The target is a PIN domain-containing protein from the Terrabacteria group. Its binding site is a largely helical surface with a nonpolar middle and charged residues at the edges. The starting design is an 83-residue helical minibinder.

Target sequence: MPAKVVDASVLGAIVFREPRAAEAVALLQDSDLYAPELMAYELSHIAQKKSILFPSQFNAFQLALEAAMSMDIRWRDARHPAVLRLALETGLTTYDACYLYLSRLLGAELATFDERLLRAT

Starting design: QEEREEMLEIVKRFIELIKRLRRRIREERERDEEEEEEEREELREILRKASSLHLNLLARFVDFIFKEDFDEDFYEELRRLIR

Computed backbone of the complex, before any changes:
Amino acid sequence: MPAKVVDASVLGAIVFREPRAAEAVALLQDSDLYAPELMAYELSHIAQKKSILFPSQFNAFQLALEAAMSMDIRWRDARHPAVLRLALETGLTTYDACYLYLSRLLGAELATFDERLLRAT
Amino acid sequence: QEEREEMLEIVKRFIELIKRLRRRIREERERDEEEEEEEREELREILRKASSLHLNLLARFVDFIFKEDFDEDFYEELRRLIR
Repeated sequence: MPAKVVDASVLGAIVFREPRAAEAVALLQDSDLYAPELMAYELSHIAQKKSILFPSQFNAFQLALEAAMSMDIRWRDARHPAVLRLALETGLTTYDACYLYLSRLLGAELATFDERLLRAT
Repeated sequence: QEEREEMLEIVKRFIELIKRLRRRIREERERDEEEEEEEREELREILRKASSLHLNLLARFVDFIFKEDFDEDFYEELRRLIR
């Protein structure tokens, strides 16, 4: 199966039922999924923001995080000095650059909805 | 065929677990931490198996999580989608 690095914009669309959820499923279906551990915190932050906006759905947002963390994601550490170098070369933040770093390291397509990341690939 | 039967069994387990969770929340009962952790572990296993079998199944489970009312047609909808 093809390897893909996935970011929170794509995975979050599925588990938080955002408008691009069907597109996200199509991007990730039948792929081996990789991500930096940073993505888990980004998803948690999205859930936090949504829970503040829609407090009656807090239990659903907790379960959505469980769904995301239950996926077979191959978590990979980034070499932080290399990520810093890449961020400076591309103009990305280090938070975005770690996804690009893994994509290049693994030779894997980067599944993202973030325009800055898409342009850097 | 065997994969389809496995998917249907996971759907049944998911629906029953969510019904238990919703009933408990509606009744506002206090629960001990061990029981909650066991249910969370069961949910994680169900979701892991769903995502490994078919990502669309996970997406439909998420849809069910966000529904406020019980939908008896959900199981039959998933049966038609699992081929």

The binder's third helix lies against the target's Ile14, Val15, Ala60, Phe61 and Met71, among others, while its second meets Leu63, Glu66 and Ala67. All structures and binding effects here are computed, and none is measured. Every change is made in the binder and compared with the working design, the best so far.

## Step 1

The His54→Tyr + Leu55→Ile variant is predicted to keep about the strength of the starting design. Tyr54 hydrogen-bonds to the backbone of the target's Ala67, and Ile55 trades the target's Val25 for Met71. The binder shifts, making new contacts but losing the salt bridge from its Arg44 to Glu66. Gains and losses may cancel, and neither change is kept.

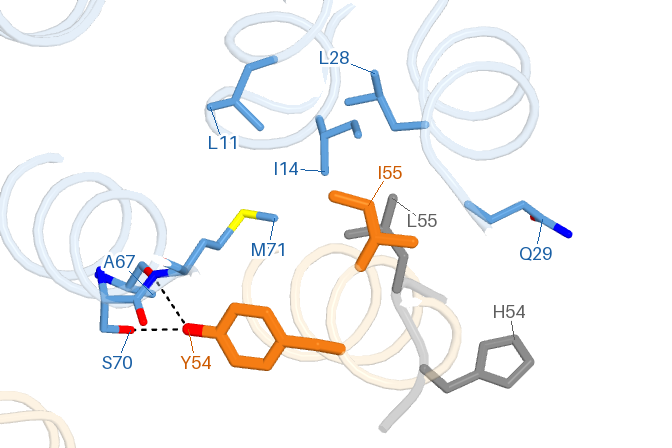
His54→Tyr + Leu55→Ile, with old side chains gray, new ones orange and target residues, including Leu28, Ala67 and Met71, blue. These views use one predicted model apiece and draw its polar contacts as dashes; the description keeps to bonds found in a majority of the models.

## Step 2

For Arg40→Tyr + Leu58→Lys, predicted affinity declines steeply, and no reliable pose emerges. Arg40 only grazes the target's Glu66, whereas Leu58 rests on Met71. Putting a charge against that nonpolar side chain is a plausible cause.

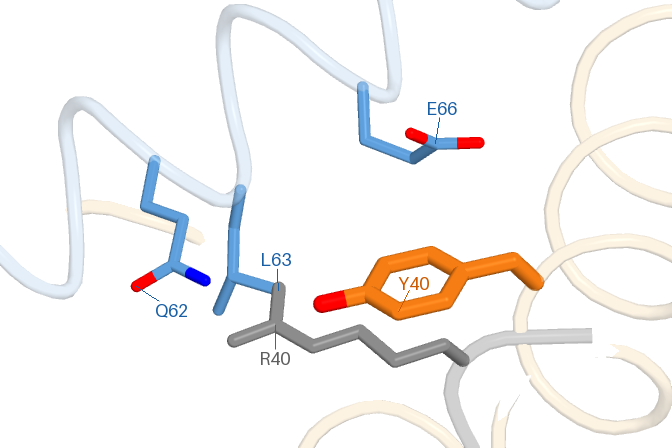
Arg40→Tyr beside the target's Gln62, Leu63 and Glu66.

## Step 3

Modelled binding is greatly diminished by Ile65→Arg + Phe66→Trp, leaving the binder's placement uncertain. Ile65 normally covers the target's Ala60 and Leu63, and Phe66 sits among Arg17, Ala60, Phe61 and Ala64. Either the charge or the larger ring could disrupt this mostly hydrophobic patch.

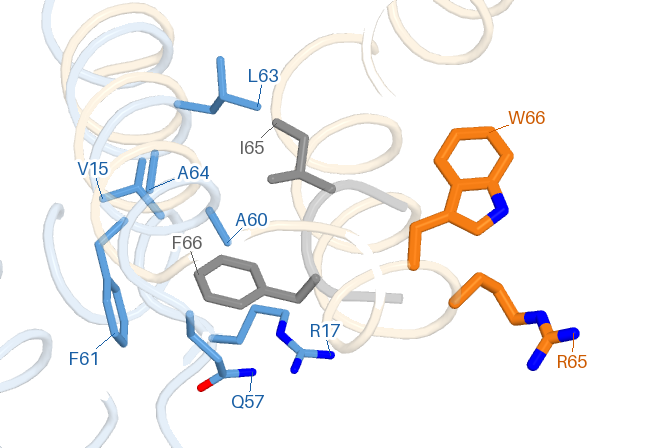
Ile65→Arg + Phe66→Trp, laid onto the earlier pose, near the target's Arg17, Ala60, Phe61 and Leu63.

## Step 4

The Leu47→Val + Phe66→Glu variant shows much weaker predicted binding and no dependable pose. Valine may fall short of the target's Ala67, which Leu47 touches. Glutamate probably cannot replace the ring's nonpolar packing, even with the target's Arg17 nearby.

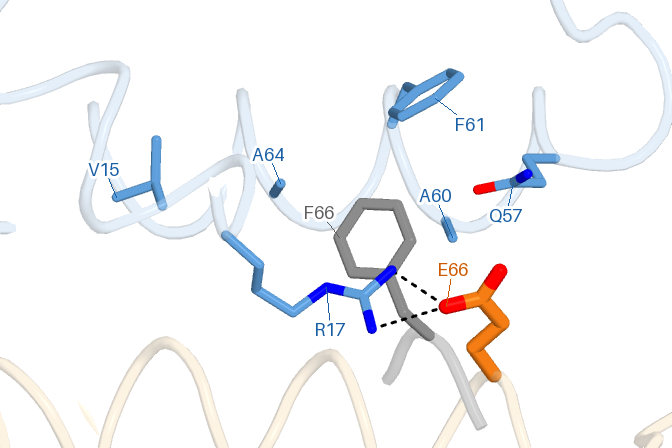
Phe66→Glu among the target's Arg17, Ala60, Phe61 and Ala64.

## Step 5

The Leu43→Ile + Leu58→Phe variant gains considerable predicted strength. Where Leu58 meets only the target's Met71, Phe58 also reaches Ile14, Val15 and Ala67, while Ile43 loosens its hold on Leu63. The ring filling a hydrophobic hollow is the likelier explanation, though the changes are not tested apart. Both enter the working design.

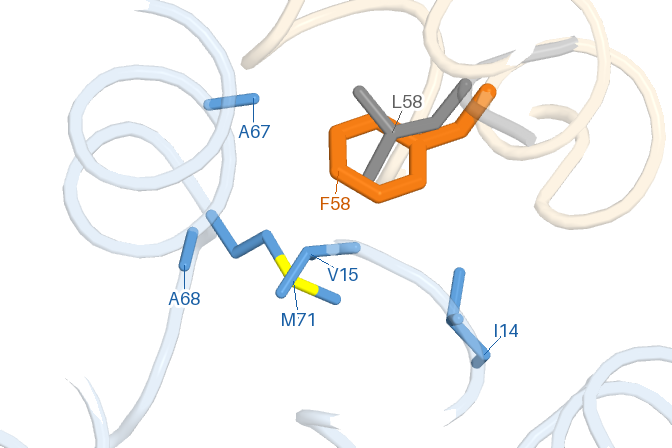
Leu58→Phe among the target's Ile14, Val15, Ala67 and Met71.

## Step 6

For Ser52→Gly + Ile65→Val, computed affinity declines. Val65 still meets the target's Ala60 and Leu63, but position 52 loses a faint touch on Asp72, and the binder's Val62 leaves Arg17. Valine may cover less surface, and glycine may loosen the second helix.

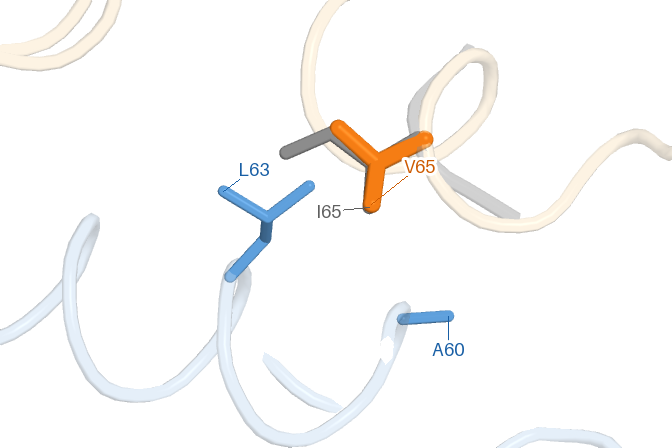
Ile65→Val against the target's Ala60 and Leu63.

## Step 7

Predicted binding is sharply diminished by Leu47→Lys + Asp63→Asn, with no trustworthy pose. Lysine puts a charge where leucine covers the target's Ala67, and neutral asparagine cannot keep Asp63's salt bridge to the target's Arg17. Either could be responsible.

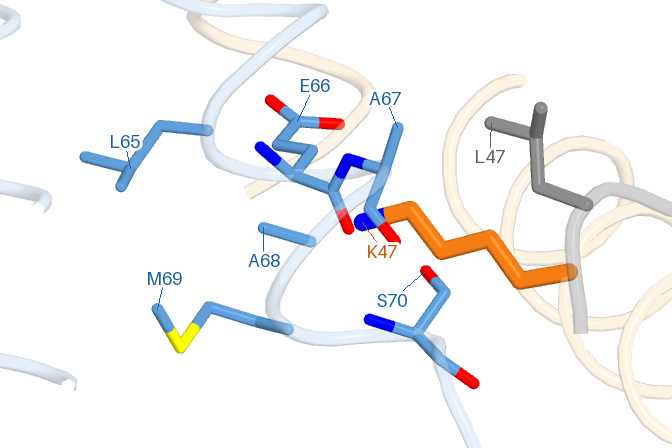
Leu47→Lys, laid onto the earlier pose, near the target's Glu66, Ala67 and Ser70.

## Step 8

The Arg40→Glu + Leu47→Lys variant shows greatly reduced binding in the model. The binder shifts, and the salt bridges from positions 40 and 44 to the target's Glu66 both disappear. Lys47 leaves Ala67 and ends up near the target's Arg74, so repulsion may add to the lost packing.

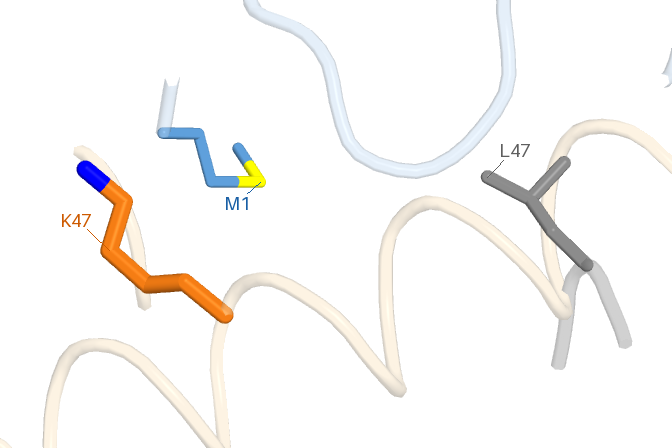
Leu47→Lys and the target's Met1, with the old binder laid onto the new pose.

## Step 9

The Leu47→Ile + Phe58→Trp variant loses much of its predicted strength. Ile47 keeps the target's Ala67, while Trp58 gives it up and reaches Leu11. The binder's Leu55 and Val62 lose Gln29 and Arg17 respectively, suggesting that the larger ring unseats the third helix.

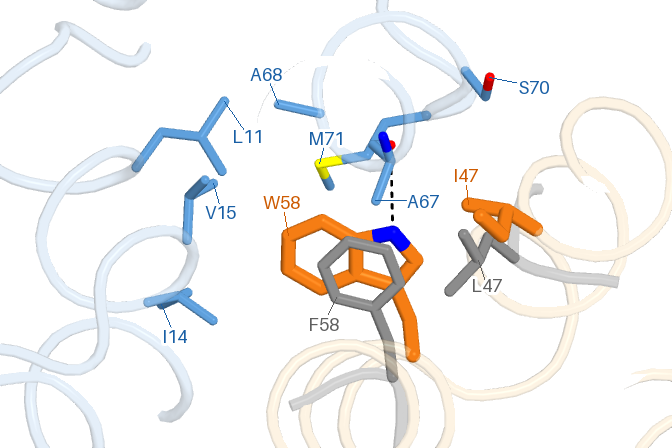
Leu47→Ile + Phe58→Trp near the target's Leu11, Ile14, Ala67 and Met71.

## Step 10

For Phe58→Gln + Ile65→Leu, predicted affinity falls steeply and the pose becomes uncertain. Leucine preserves the nonpolar character facing the target's Ala60 and Leu63. Polar glutamine in the hollow between Ile14 and Met71 seems the greater mismatch.

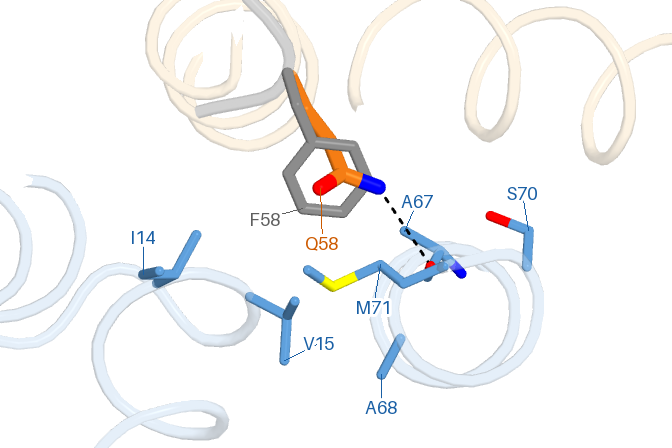
Phe58→Gln among the target's Ile14, Val15, Ala67 and Met71.

## Step 11

Computed binding is diminished by Asn56→His + Phe58→Tyr. His56 rests more fully on the target's Val25, and Tyr58 retains phenylalanine's partners while hydrogen-bonding to the backbone of Ala67. Apart from the binder's Val62 leaving Arg17, the contacts offer little explanation. Burying the hydroxyl may cost more than its bond returns.

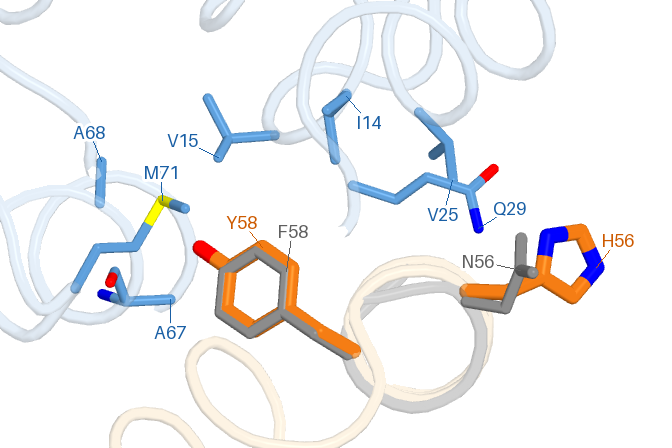
Asn56→His + Phe58→Tyr near the target's Ile14, Val25, Ala67 and Met71.

## Step 12

The Ile18→Val + Phe58→Ile variant shows far weaker predicted binding. Position 18 loses a marginal touch on the target's Leu63, and Ile58 makes no lasting contact. Being hydrophobic is apparently not enough here, as the short, branched side chain lacks the ring's reach.

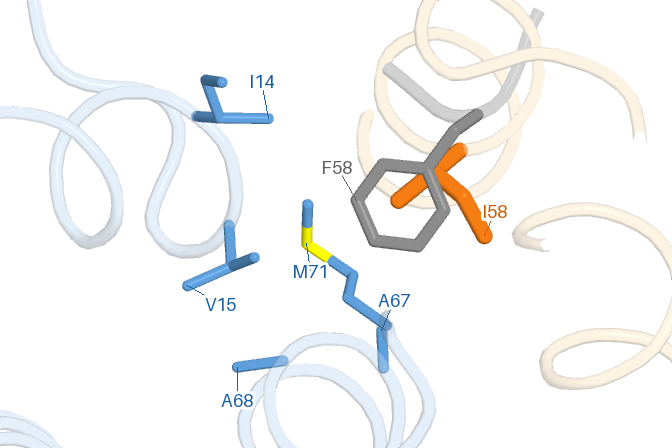
Phe58→Ile with the target's Ile14, Val15, Ala67 and Met71.

## Step 13

The Arg44→Asp + Leu55→Ile variant suffers a large loss of modelled strength and has no reliable pose. Ile55 appears tolerated in step 1, albeit in a different setting. Suspicion therefore falls on Asp44, which replaces a salt bridge with a like charge facing the target's Glu66.

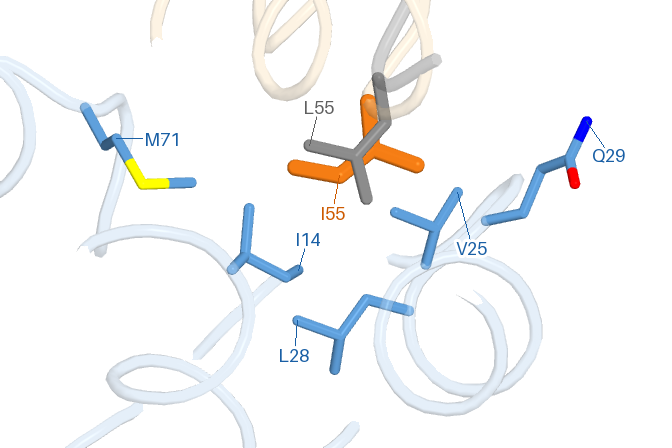
Leu55→Ile near the target's Val25, Leu28 and Gln29.

## Step 14

For Arg40→His + Ser51→Trp, expected affinity declines sharply. Trp51 extends serine's contact with the target's Met71 to Ala67 and Ser70, but the binder shifts. Both salt bridges to Glu66 go, and the binder's Leu47 leaves Ala67. The bulky ring may be displacing the second helix.

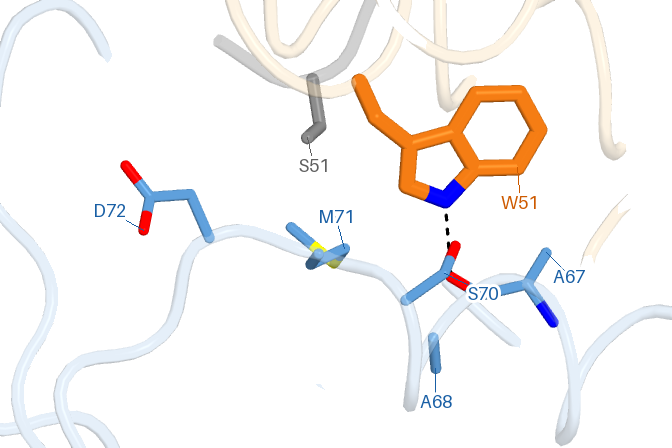
Ser51→Trp beside the target's Ala67, Ser70 and Met71.

## Step 15

Predicted binding is heavily diminished by Ile43→Val + Leu47→Arg. Val43 loses a light touch on the target's Leu63, and Arg47 leaves Ala67 to sit near the target's positive Arg74. The binder shifts much as in step 8, again suggesting that a positive charge suits position 47 poorly.

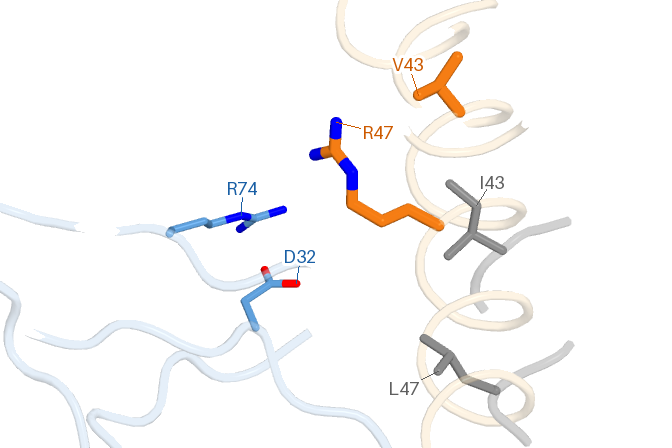
Ile43→Val + Leu47→Arg and the target's Asp32 and Arg74, with the old binder laid onto the new pose.

## Step 16

The Leu55→Phe + Val62→Ile variant shows essentially unchanged predicted binding. Phe55 adds the target's Ile14 and Met71 to leucine's Val25, Leu28 and Gln29, while Ile62 keeps Val15 and Arg17. Both positions seem to accept larger nonpolar residues without clear benefit, and the working design stands.

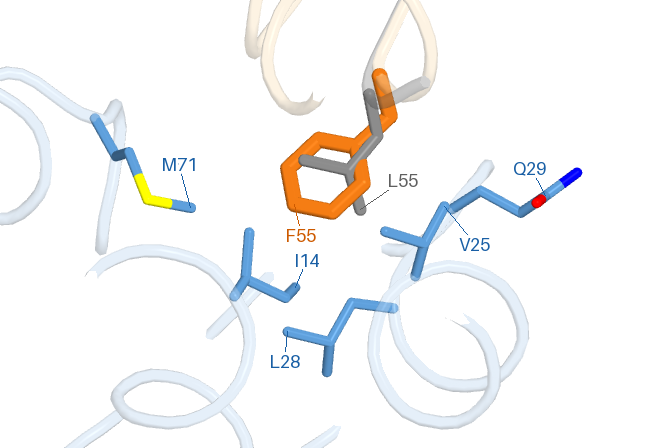
Leu55→Phe among the target's Ile14, Val25, Leu28, Gln29 and Met71.

## Step 17

The Phe58→Met + Ala59→Glu variant loses a great deal of computed strength. Met58 retains only the target's Met71, as leucine does at the start, and Glu59 brings a charge against nonpolar Val25. The underfilled hollow and the misplaced charge may both contribute.

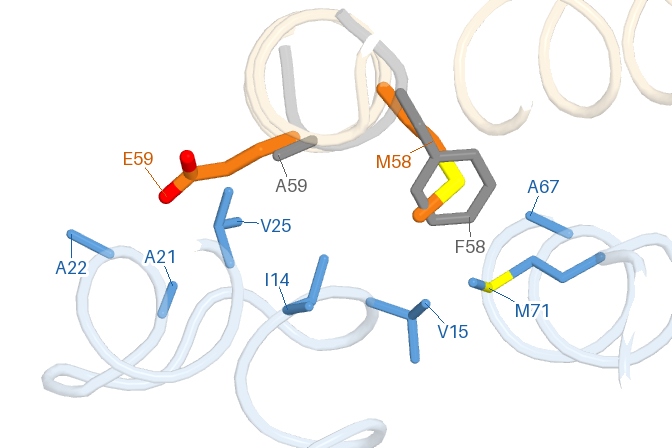
Phe58→Met + Ala59→Glu near the target's Ile14, Val15, Val25 and Met71.

## Step 18

For Gln1→Gly + Arg44→Ile, predicted affinity improves. Ile44 trades the salt bridge for packing against the target's Leu63, Glu66 and Ala67. The binder's Ile43 settles onto Leu63, although Phe58 loses Val15. Position 1 makes no lasting contact either way, so the new nonpolar packing is the probable source. Both changes are kept.

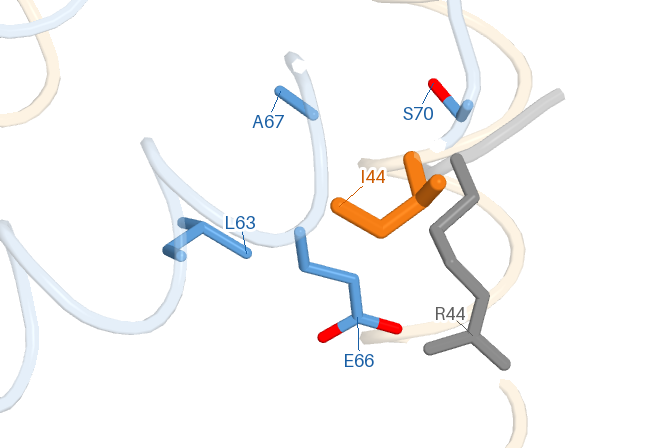
Arg44→Ile against the target's Leu63, Glu66 and Ala67.

## The resulting design

The best design carries Gln1→Gly + Leu43→Ile + Arg44→Ile + Leu58→Phe. It is predicted to bind far better than the start, with a confidently modelled interface.

Final sequence: GEEREEMLEIVKRFIELIKRLRRRIREERERDEEEEEEEREEIIEILRKASSLHLNLFARFVDFIFKEDFDEDFYEELRRLIR

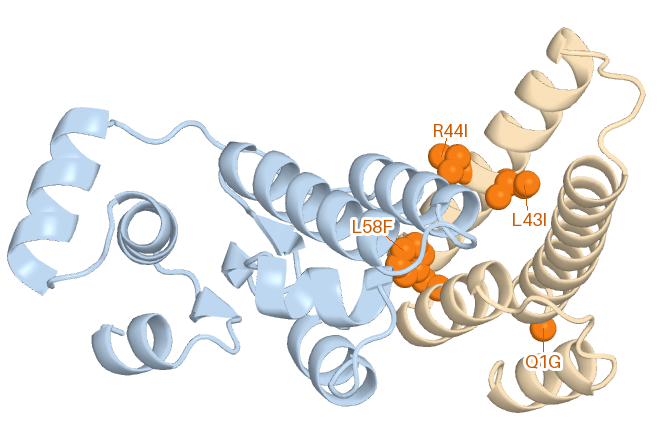
The final complex, with the target pale blue, the binder pale orange and side chains that differ from the start as orange spheres.

## What the target wants

The predictions favor phenylalanine at binder position 58, against the target's Ile14, Ala67 and Met71. Variants with smaller, larger or more polar residues there all fare worse, though each carries another change. On the same helix, they favor retaining Ile65 and Phe66 over the patch around the target's Ala60, while positions 55 and 62 allow some nonpolar variety.

On the second helix, the favored arrangement is Ile43, Ile44 and Leu47 covering the target's Leu63 and Ala67, with a small residue at 51. Charge belongs at the edges, where the binder's Arg40 pairs with the target's Glu66 and its Asp63 with Arg17. The predictions argue against charges at binder positions 47, 58, 65 and 66, acids facing Glu66, and tryptophan at 51, 58 or 66.